The binder covered a patch of strands and adjoining loops on a bacterial trans-aconitate 2-methyltransferase, a surface of small hydrophobic side chains, arginines and accessible backbone. Structures and shifts in binding alike were computed, and none was measured.

The target sequence: MADWDPAQYLKFEDQRARPAIDLLGRVDLTAPGDIVDLGCGAGNITRLVAQRFPGRGIVGVDSSPEMLAQARAALPGARFVEGDIARVAPSAPPALIFSNAALHWLDDHQALFPALLGRLAAGGVLAVQMPRNHGAPSHAAMVEASRLPRFRDKLAAVVRESPVAAPAAYYEMLAPHAARLDIWETEYLHVLEGANPVVEWTKGTALRPLLAALDEHERAEFLEEYGGRVAAAYPKAADGKTPFPFRRSFLVATAR

The starting minibinder, 86 residues long: MERVKLLTREYGNYTLDFYQYTNPEAEPPQAQIEVEVRDKETGKLVKVVYKEIQVDKPDDLDLREREDFKENIEEIYEAAVKLLES

The two are predicted to dock like this:
């Protein structure tokens, strides 16, 4: 988290903002209280949340001091707390806990999601989007490359199974404590430009822990192995662009 | 962002360290209290609980000088204890 490269992520920012907009479109707030943006990064999505709900206090939480420095500069009217999003809590119950593309980094969703819902004001909302793309060729390629003898010793403990469960599991976690619960998935077709754009996409997200475990020479070799696999799995269309399907899981839960 | 330690309390097997964070450059100026909760035996950070403090002007940024300082401390302390007991 502390070594996350915002420049790499921002190459695709417009395409990555769409899930947050789709999530926000399903959120309605009637309960009193502030908004918490868990995993706010540089504040790009926090700005969208502020625009959606003008007049509410907003607190962004992120573990990266570098990201928060950018967020404070970009959003001087918003508040920010540095910390592990699994451990930071407001003193007063919020009206909304919003988390876009952050909770999939945390384990133990069975404990985490009911705890998040329980922190809300009565009638408050938990709104979450997470990538659920671990069944895709881009993820399979990452796992396969990580198991090559050249990389296996360094990467075996770094590559982990996604903690993101199927939608029905979140129903079981949350339904006993929710007044309303809406769970769905969207498969986005991103149409990417560049020589091998799936590599550039994943370098800013799923590949980060793997690349952080490798030295500069090993990173270049790993990206060559990974790049060959994803180029084969995601061939260019006739117009030279790369269609890239990507599944995301969504939930909106209203606390009792 | 300026960080100032305010006080320490204990609750059960936890140490609670209270900090003031201020951002005088924000519009309006911002202050908050953050409580870092640590397990006494392991030393590990277990929870961070925060409370936003309404600040109308920069002179109000020293939370220790405010009339409501003790109330603010008790409120966030009670909130932290509640979260640890749940």
């Amino acid at each position: 988290m502390a070594d996350w490269d915002p420049a790499q992520y921002l190459k695709f920012e417009d395409q990555r903002a769409r899930p947050a907009i789709d999530l926000l479109g399903r959120v309605d707030l009637t309960a009193p209280g502030d908004i918490v943006d868990l995993g706010c990064g540089a504040g790009n999505i926090t700005r969208l949340v502020a625009q959606r709900f003008p007049g509410r206090g907003i607190v962004g939480v992120d573990s990266s001091p570098e990201m928060l420095a950018q967020a404070r500069a970009a959003l001087p009217g918003a508040r920010f707390v540095e910390g592990d999003i699994a451990r930071v809590a407001p003193s007063a119950p919020p009206a909304l806990i919003f988390s876009n593309a952050a909770l999939h980094w945390l384990d133990d969703h069975q404990a985490l999601f009911p705890a998040l819902l329980g922190r809300l004001a009565a009638g408050g909302v938990l709104a979450v989007q997470m990538p659920r793309n671990h069944g895709a060729p881009s993820h399979a390629a990452m796992v396969e490359a990580s198991r090559l003898p050249r990389f296996r010793d360094k990467l075996a403990a770094v590559v982990r199974e996604s903690p993101v469960a199927a939608p029905a599991a979140y129903y079981e976690m949350l339904a006993p404590h929710a007044a309303r619960l809406d769970i769905w998935e969207t498969e986005y077709l991103h149409v990417l430009e560049g020589a091998n754009p799936v590599v550039e996409w994943t370098k800013g997200t799923a590949l980060r822990p793997l690349l952080a475990a490798l030295d500069e020479h090993e990173r270049a070799e790993f990206l060559e192995e990974y790049g060959g696999r994803v180029a084969a799995a995601y061939p260019k269309a006739a117009d030279g662009k790369t269609p890239f399907p990507f599944r995301r899981s969504f939930l909106v839960a209203t606390a009792r | 962002m300026e960080r100032v330690k305010l006080l320490t309390r204990e609750y059960g097997n936890y140490t609670l360290d209270f900090y003031q964070y201020t951002n005088p450059e924000a519009e309006p100026p911002q202050a908050q209290i953050e409580v870092e909760v640590r397990d006494k035996e392991t030393g590990k950070l277990v929870k961070v609980v925060y409370k936003e403090i309404q600040v109308d002007k920069p002179d109000d940024l020293d939370l220790r000088e405010r009339e409501d300082f003790k109330e603010n401390i008790e409120e966030i302390y009670e909130a932290a204890v509640k979260l640890l007991e749940s």

The binder's fourth strand paired with the target backbone through Val48 and Tyr50, while its third strand lay near target residues 76 to 81. Each round was judged against the parent sequence, the best design up to then.

The first round, Gln30Thr/Gln32Val, was predicted to impair binding severely. The binder's Gln30 had hydrogen-bonded to the backbone of target Pro76 and Ala78, and its Gln32 to that of Phe80. The variant could not be placed reliably, perhaps because the shorter replacements fell short of this surface.

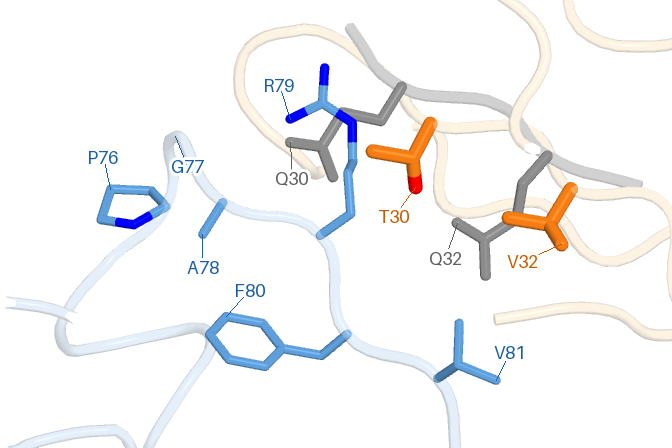
Gln30Thr/Gln32Val beside target Pro76 to Val81, with old side chains gray, new ones orange and target residues blue. Each close-up shows one of several predicted models, with close polar atoms joined by dashes; some don't hold up in repeat predictions, and the text doesn't count them.

With Ile53Arg, the modelled interaction became far weaker. The backbone of this binder loop residue had bonded to target Arg79, and now no dependable pose emerged. Repulsion between the arginines was one possible cause.

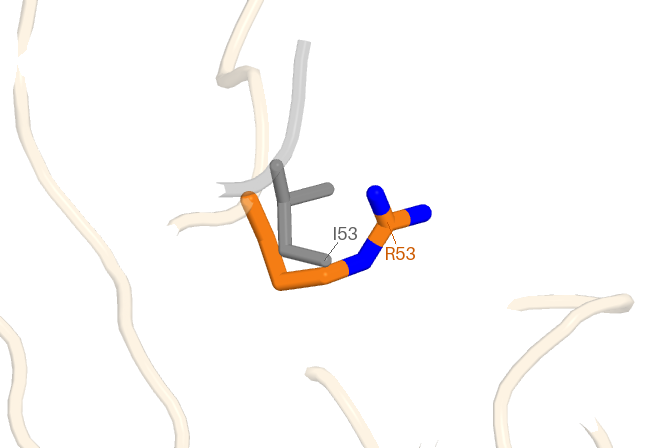
Ile53Arg, with no target residue near enough to draw.

Glu34Asp/Ala79Gln was much less likely to bind, by the model. The binder's Glu34 had grazed target Val81, and its helical Ala79 had rested against Ser91. With the binding position now uncertain, neither change could be singled out.

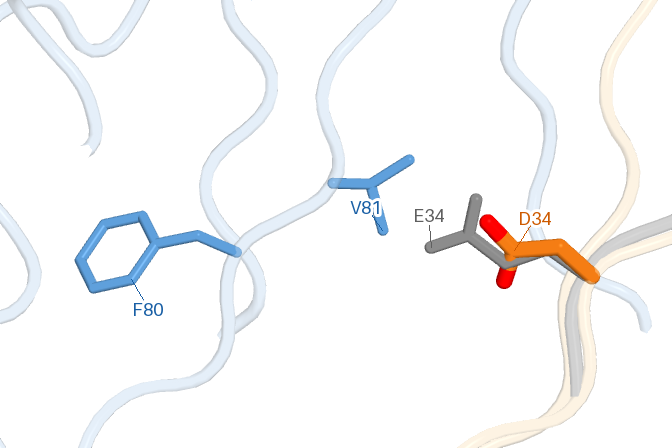
Glu34Asp, laid onto the earlier pose, near target Phe80 and Val81.

Glu34Asp/Val49Ile also made the modelled interaction much weaker and left the pose unresolved. Val49, on the binder's pairing strand, had touched target Ser91. Isoleucine may have crowded that contact, though the recurring aspartate was equally suspect.

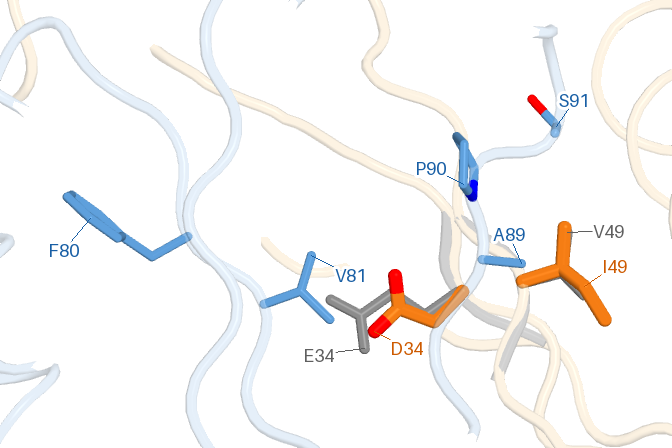
Val49Ile/Glu34Asp, laid onto the earlier pose, with target Phe80, Val81 and Ala89 to Ser91.

For Val49Leu/Lys51Arg, the prediction was a large impairment of binding. Both binder positions had bordered target Ser91, the lysine only marginally, and no convincing complex formed. Extra bulk there may have disturbed the strand pairing.

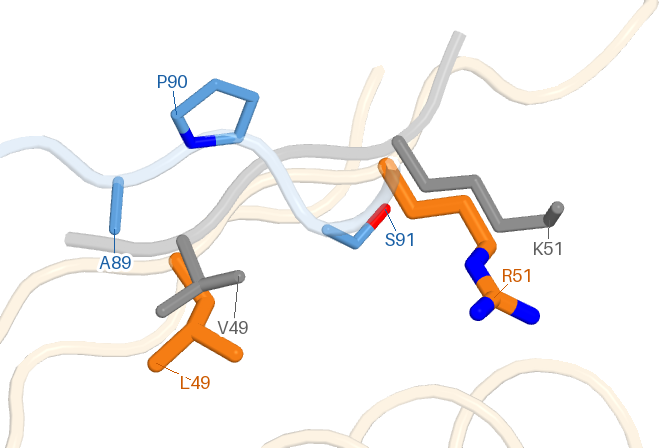
Val49Leu/Lys51Arg near target Ala89, Pro90 and Ser91.

Ala26Val/Ala31Leu left predicted binding about the same. In a binder loop, Val26 settled against target Pro76, which alanine had only brushed, while position 31 went from a backbone hydrogen bond with target Arg79 to a faint touch. Gain and loss may have cancelled, and the pair was not kept.

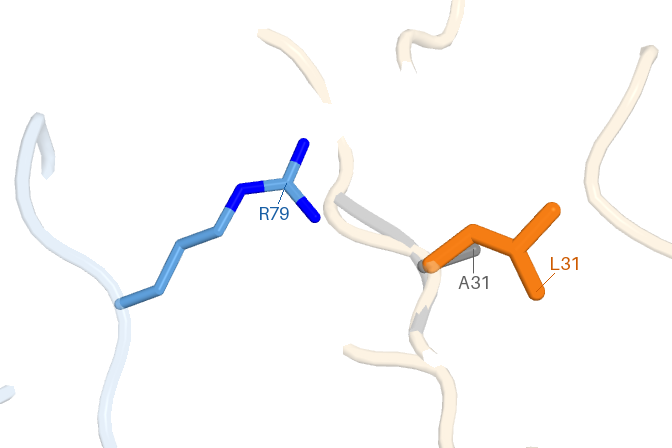
Ala31Leu beside target Arg79.

Gln30Leu/Ala31Ile was less likely to bind, by the model. Leucine still leaned on target Arg79 but lacked the amide for bonding to the Pro76 and Ala78 backbone, and Ile31 held no lasting contact. The binder's Glu52 gained a salt bridge to Arg79 but left target Val59. The lost hydrogen bonds plausibly contributed.

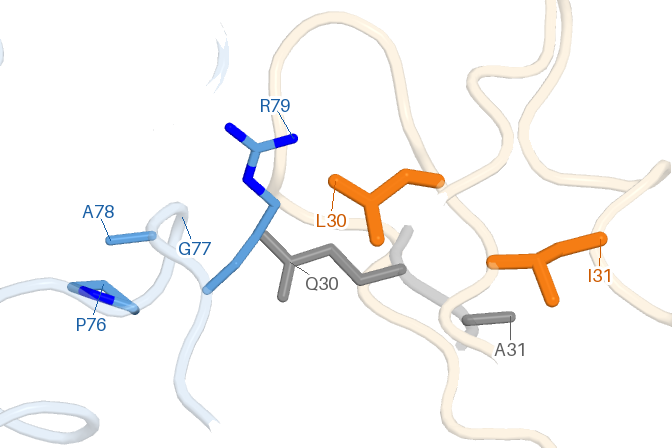
Gln30Leu/Ala31Ile facing target Pro76 to Arg79.

The modelled interaction weakened sharply with Ala31Gly/Val48Ala, and the binder had no trustworthy placement. Its Ala31 had bonded to target Arg79, while Val48 had paired with Arg87 and Ala89 and covered Val88. Both changes removed hydrophobic surface and could have loosened their strands.

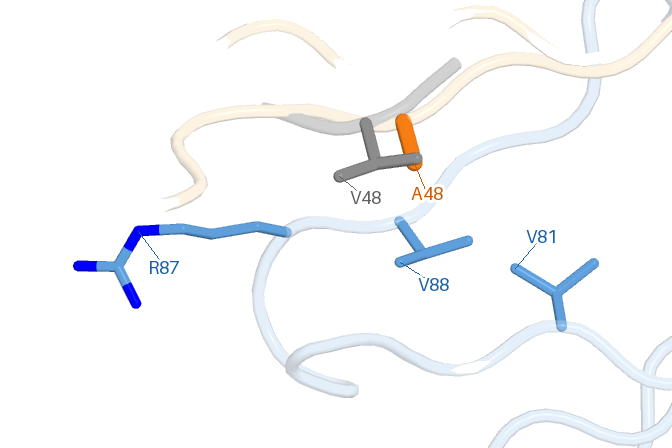
Val48Ala near target Val81, Arg87 and Val88.

Gln32His/Lys57Ser was predicted to improve binding greatly, and became the parent sequence. Binder position 32 traded its hydrogen bond to the target's Phe80 backbone for packing against Val81, perhaps a good use of a flat ring. Loop position 57 made no steady contact before or after. Meanwhile, the binder's Glu52 formed a salt bridge with target Arg79 and no longer lay close to the like-charged Asp34. The histidine was the more visible candidate, but neither change was tested alone.

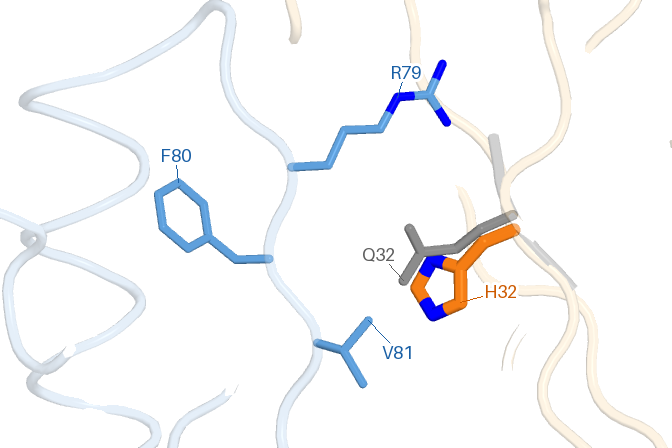
Gln32His beside target Arg79, Phe80 and Val81.

By the model, Ala26Lys/Glu34Val was far less likely to bind than this new parent. The binder's Ala26 had made no stable contact, and Glu34 had only skimmed target Val81 and Glu82. Such light contacts did not explain why the pose became unreliable, although every variant altering Glu34 had fared badly.

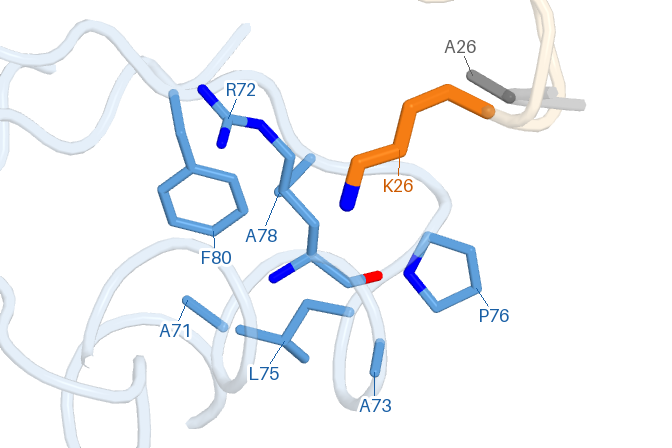
Ala26Lys, laid onto the earlier pose, near target Arg72, Pro76 and Phe80.

Glu27Asp made little difference to the modelled interaction and was set aside. Neither acid engaged the target steadily from this binder loop. Elsewhere, the binder's Lys44 came near the similarly positive target Arg87, at no evident cost.

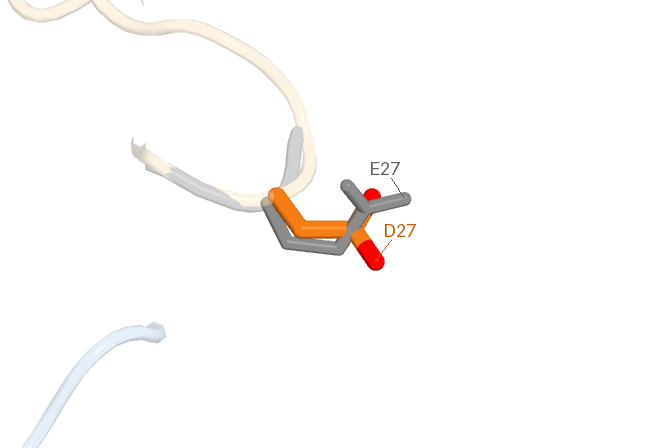
Ala-adjacent loop change Glu27Asp, with no target residue within drawing range.

Ala79Leu was predicted to impair binding heavily. The binder's alanine had fitted against target Ser91, and leucine yielded no credible pose. Made alone, this change suggested that the helix had little room there, consistent with the earlier glutamine variant.

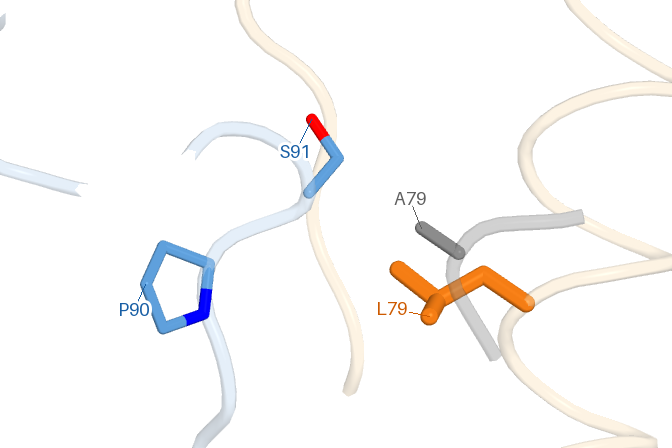
The binder's Ala79Leu near target Pro90 and Ser91.

Ile53Trp weakened the modelled interaction. The backbone bond to target Arg79 survived, but the neighbouring binder residue, Glu52, lost both its salt bridge and its packing on Val59, and lay near target Asp34 again. The large ring seemed to act indirectly, by unsettling its neighbour.

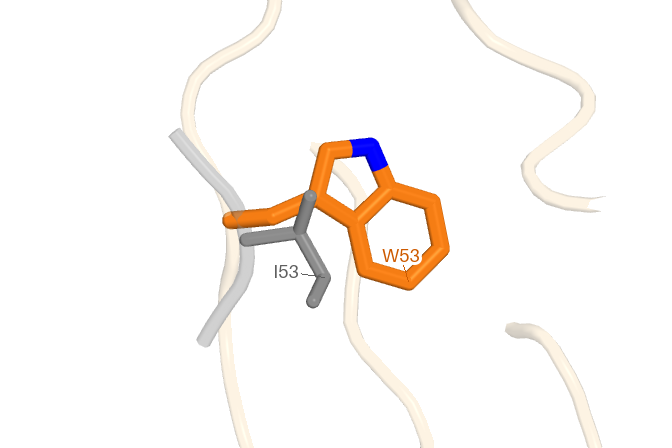
Ile53Trp, with no target residue close enough to appear.

Glu52Leu was more likely to bind, by the model, and was kept. Leucine preserved the packing on target Val59 and Arg79, although the salt bridge disappeared, as did the backbone bond from binder Ile53. A hydrophobic side chain probably suited the valine and the arginine's carbon stem better, and carried no charge for target Asp34 to repel.

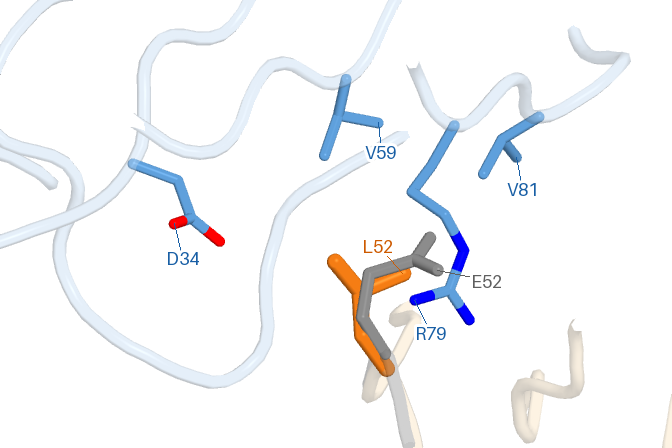
Glu52Leu among target Asp34, Val59, Arg79 and Val81.

That design, carrying Gln32His/Lys57Ser/Glu52Leu, was the best overall, with a confidently modelled interface and much better predicted binding than the start.

The final sequence: MERVKLLTREYGNYTLDFYQYTNPEAEPPQAHIEVEVRDKETGKLVKVVYKLIQVDSPDDLDLREREDFKENIEEIYEAAVKLLES

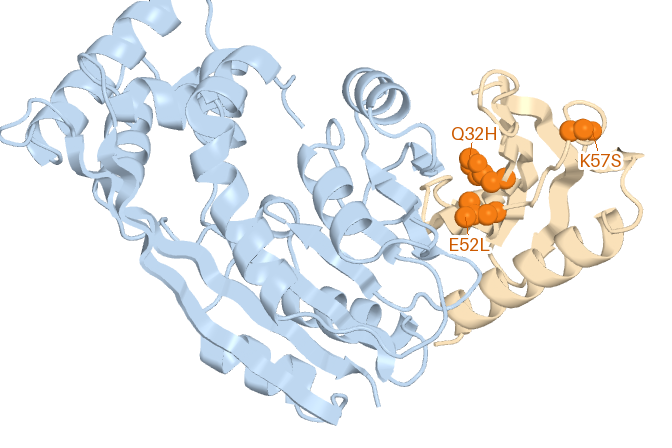
The whole final complex, with the target pale blue, the binder pale orange and the changed side chains as orange spheres.

For this target, the predictions favored a binder strand paired with the backbone of Arg87, Ala89 and Ser91. Its Val48 covered target Val88, and Tyr50, never varied, spread its ring across Val59, Val81, Val88, Ala89 and Pro90. Alongside, they favored leucine over glutamate at binder position 52, against target Val59 and Arg79. On the neighbouring strand, the best design had histidine at 32 against target Val81 and a glutamine at 30 able to reach the Ala78 backbone.

They argued against enlarging the binder's Ala79 beside target Ser91, and against arginine or tryptophan in place of Ile53. Replacing binder Gln30, Glu34, Val48 or Val49 also looked risky, though those changes were only ever made in pairs.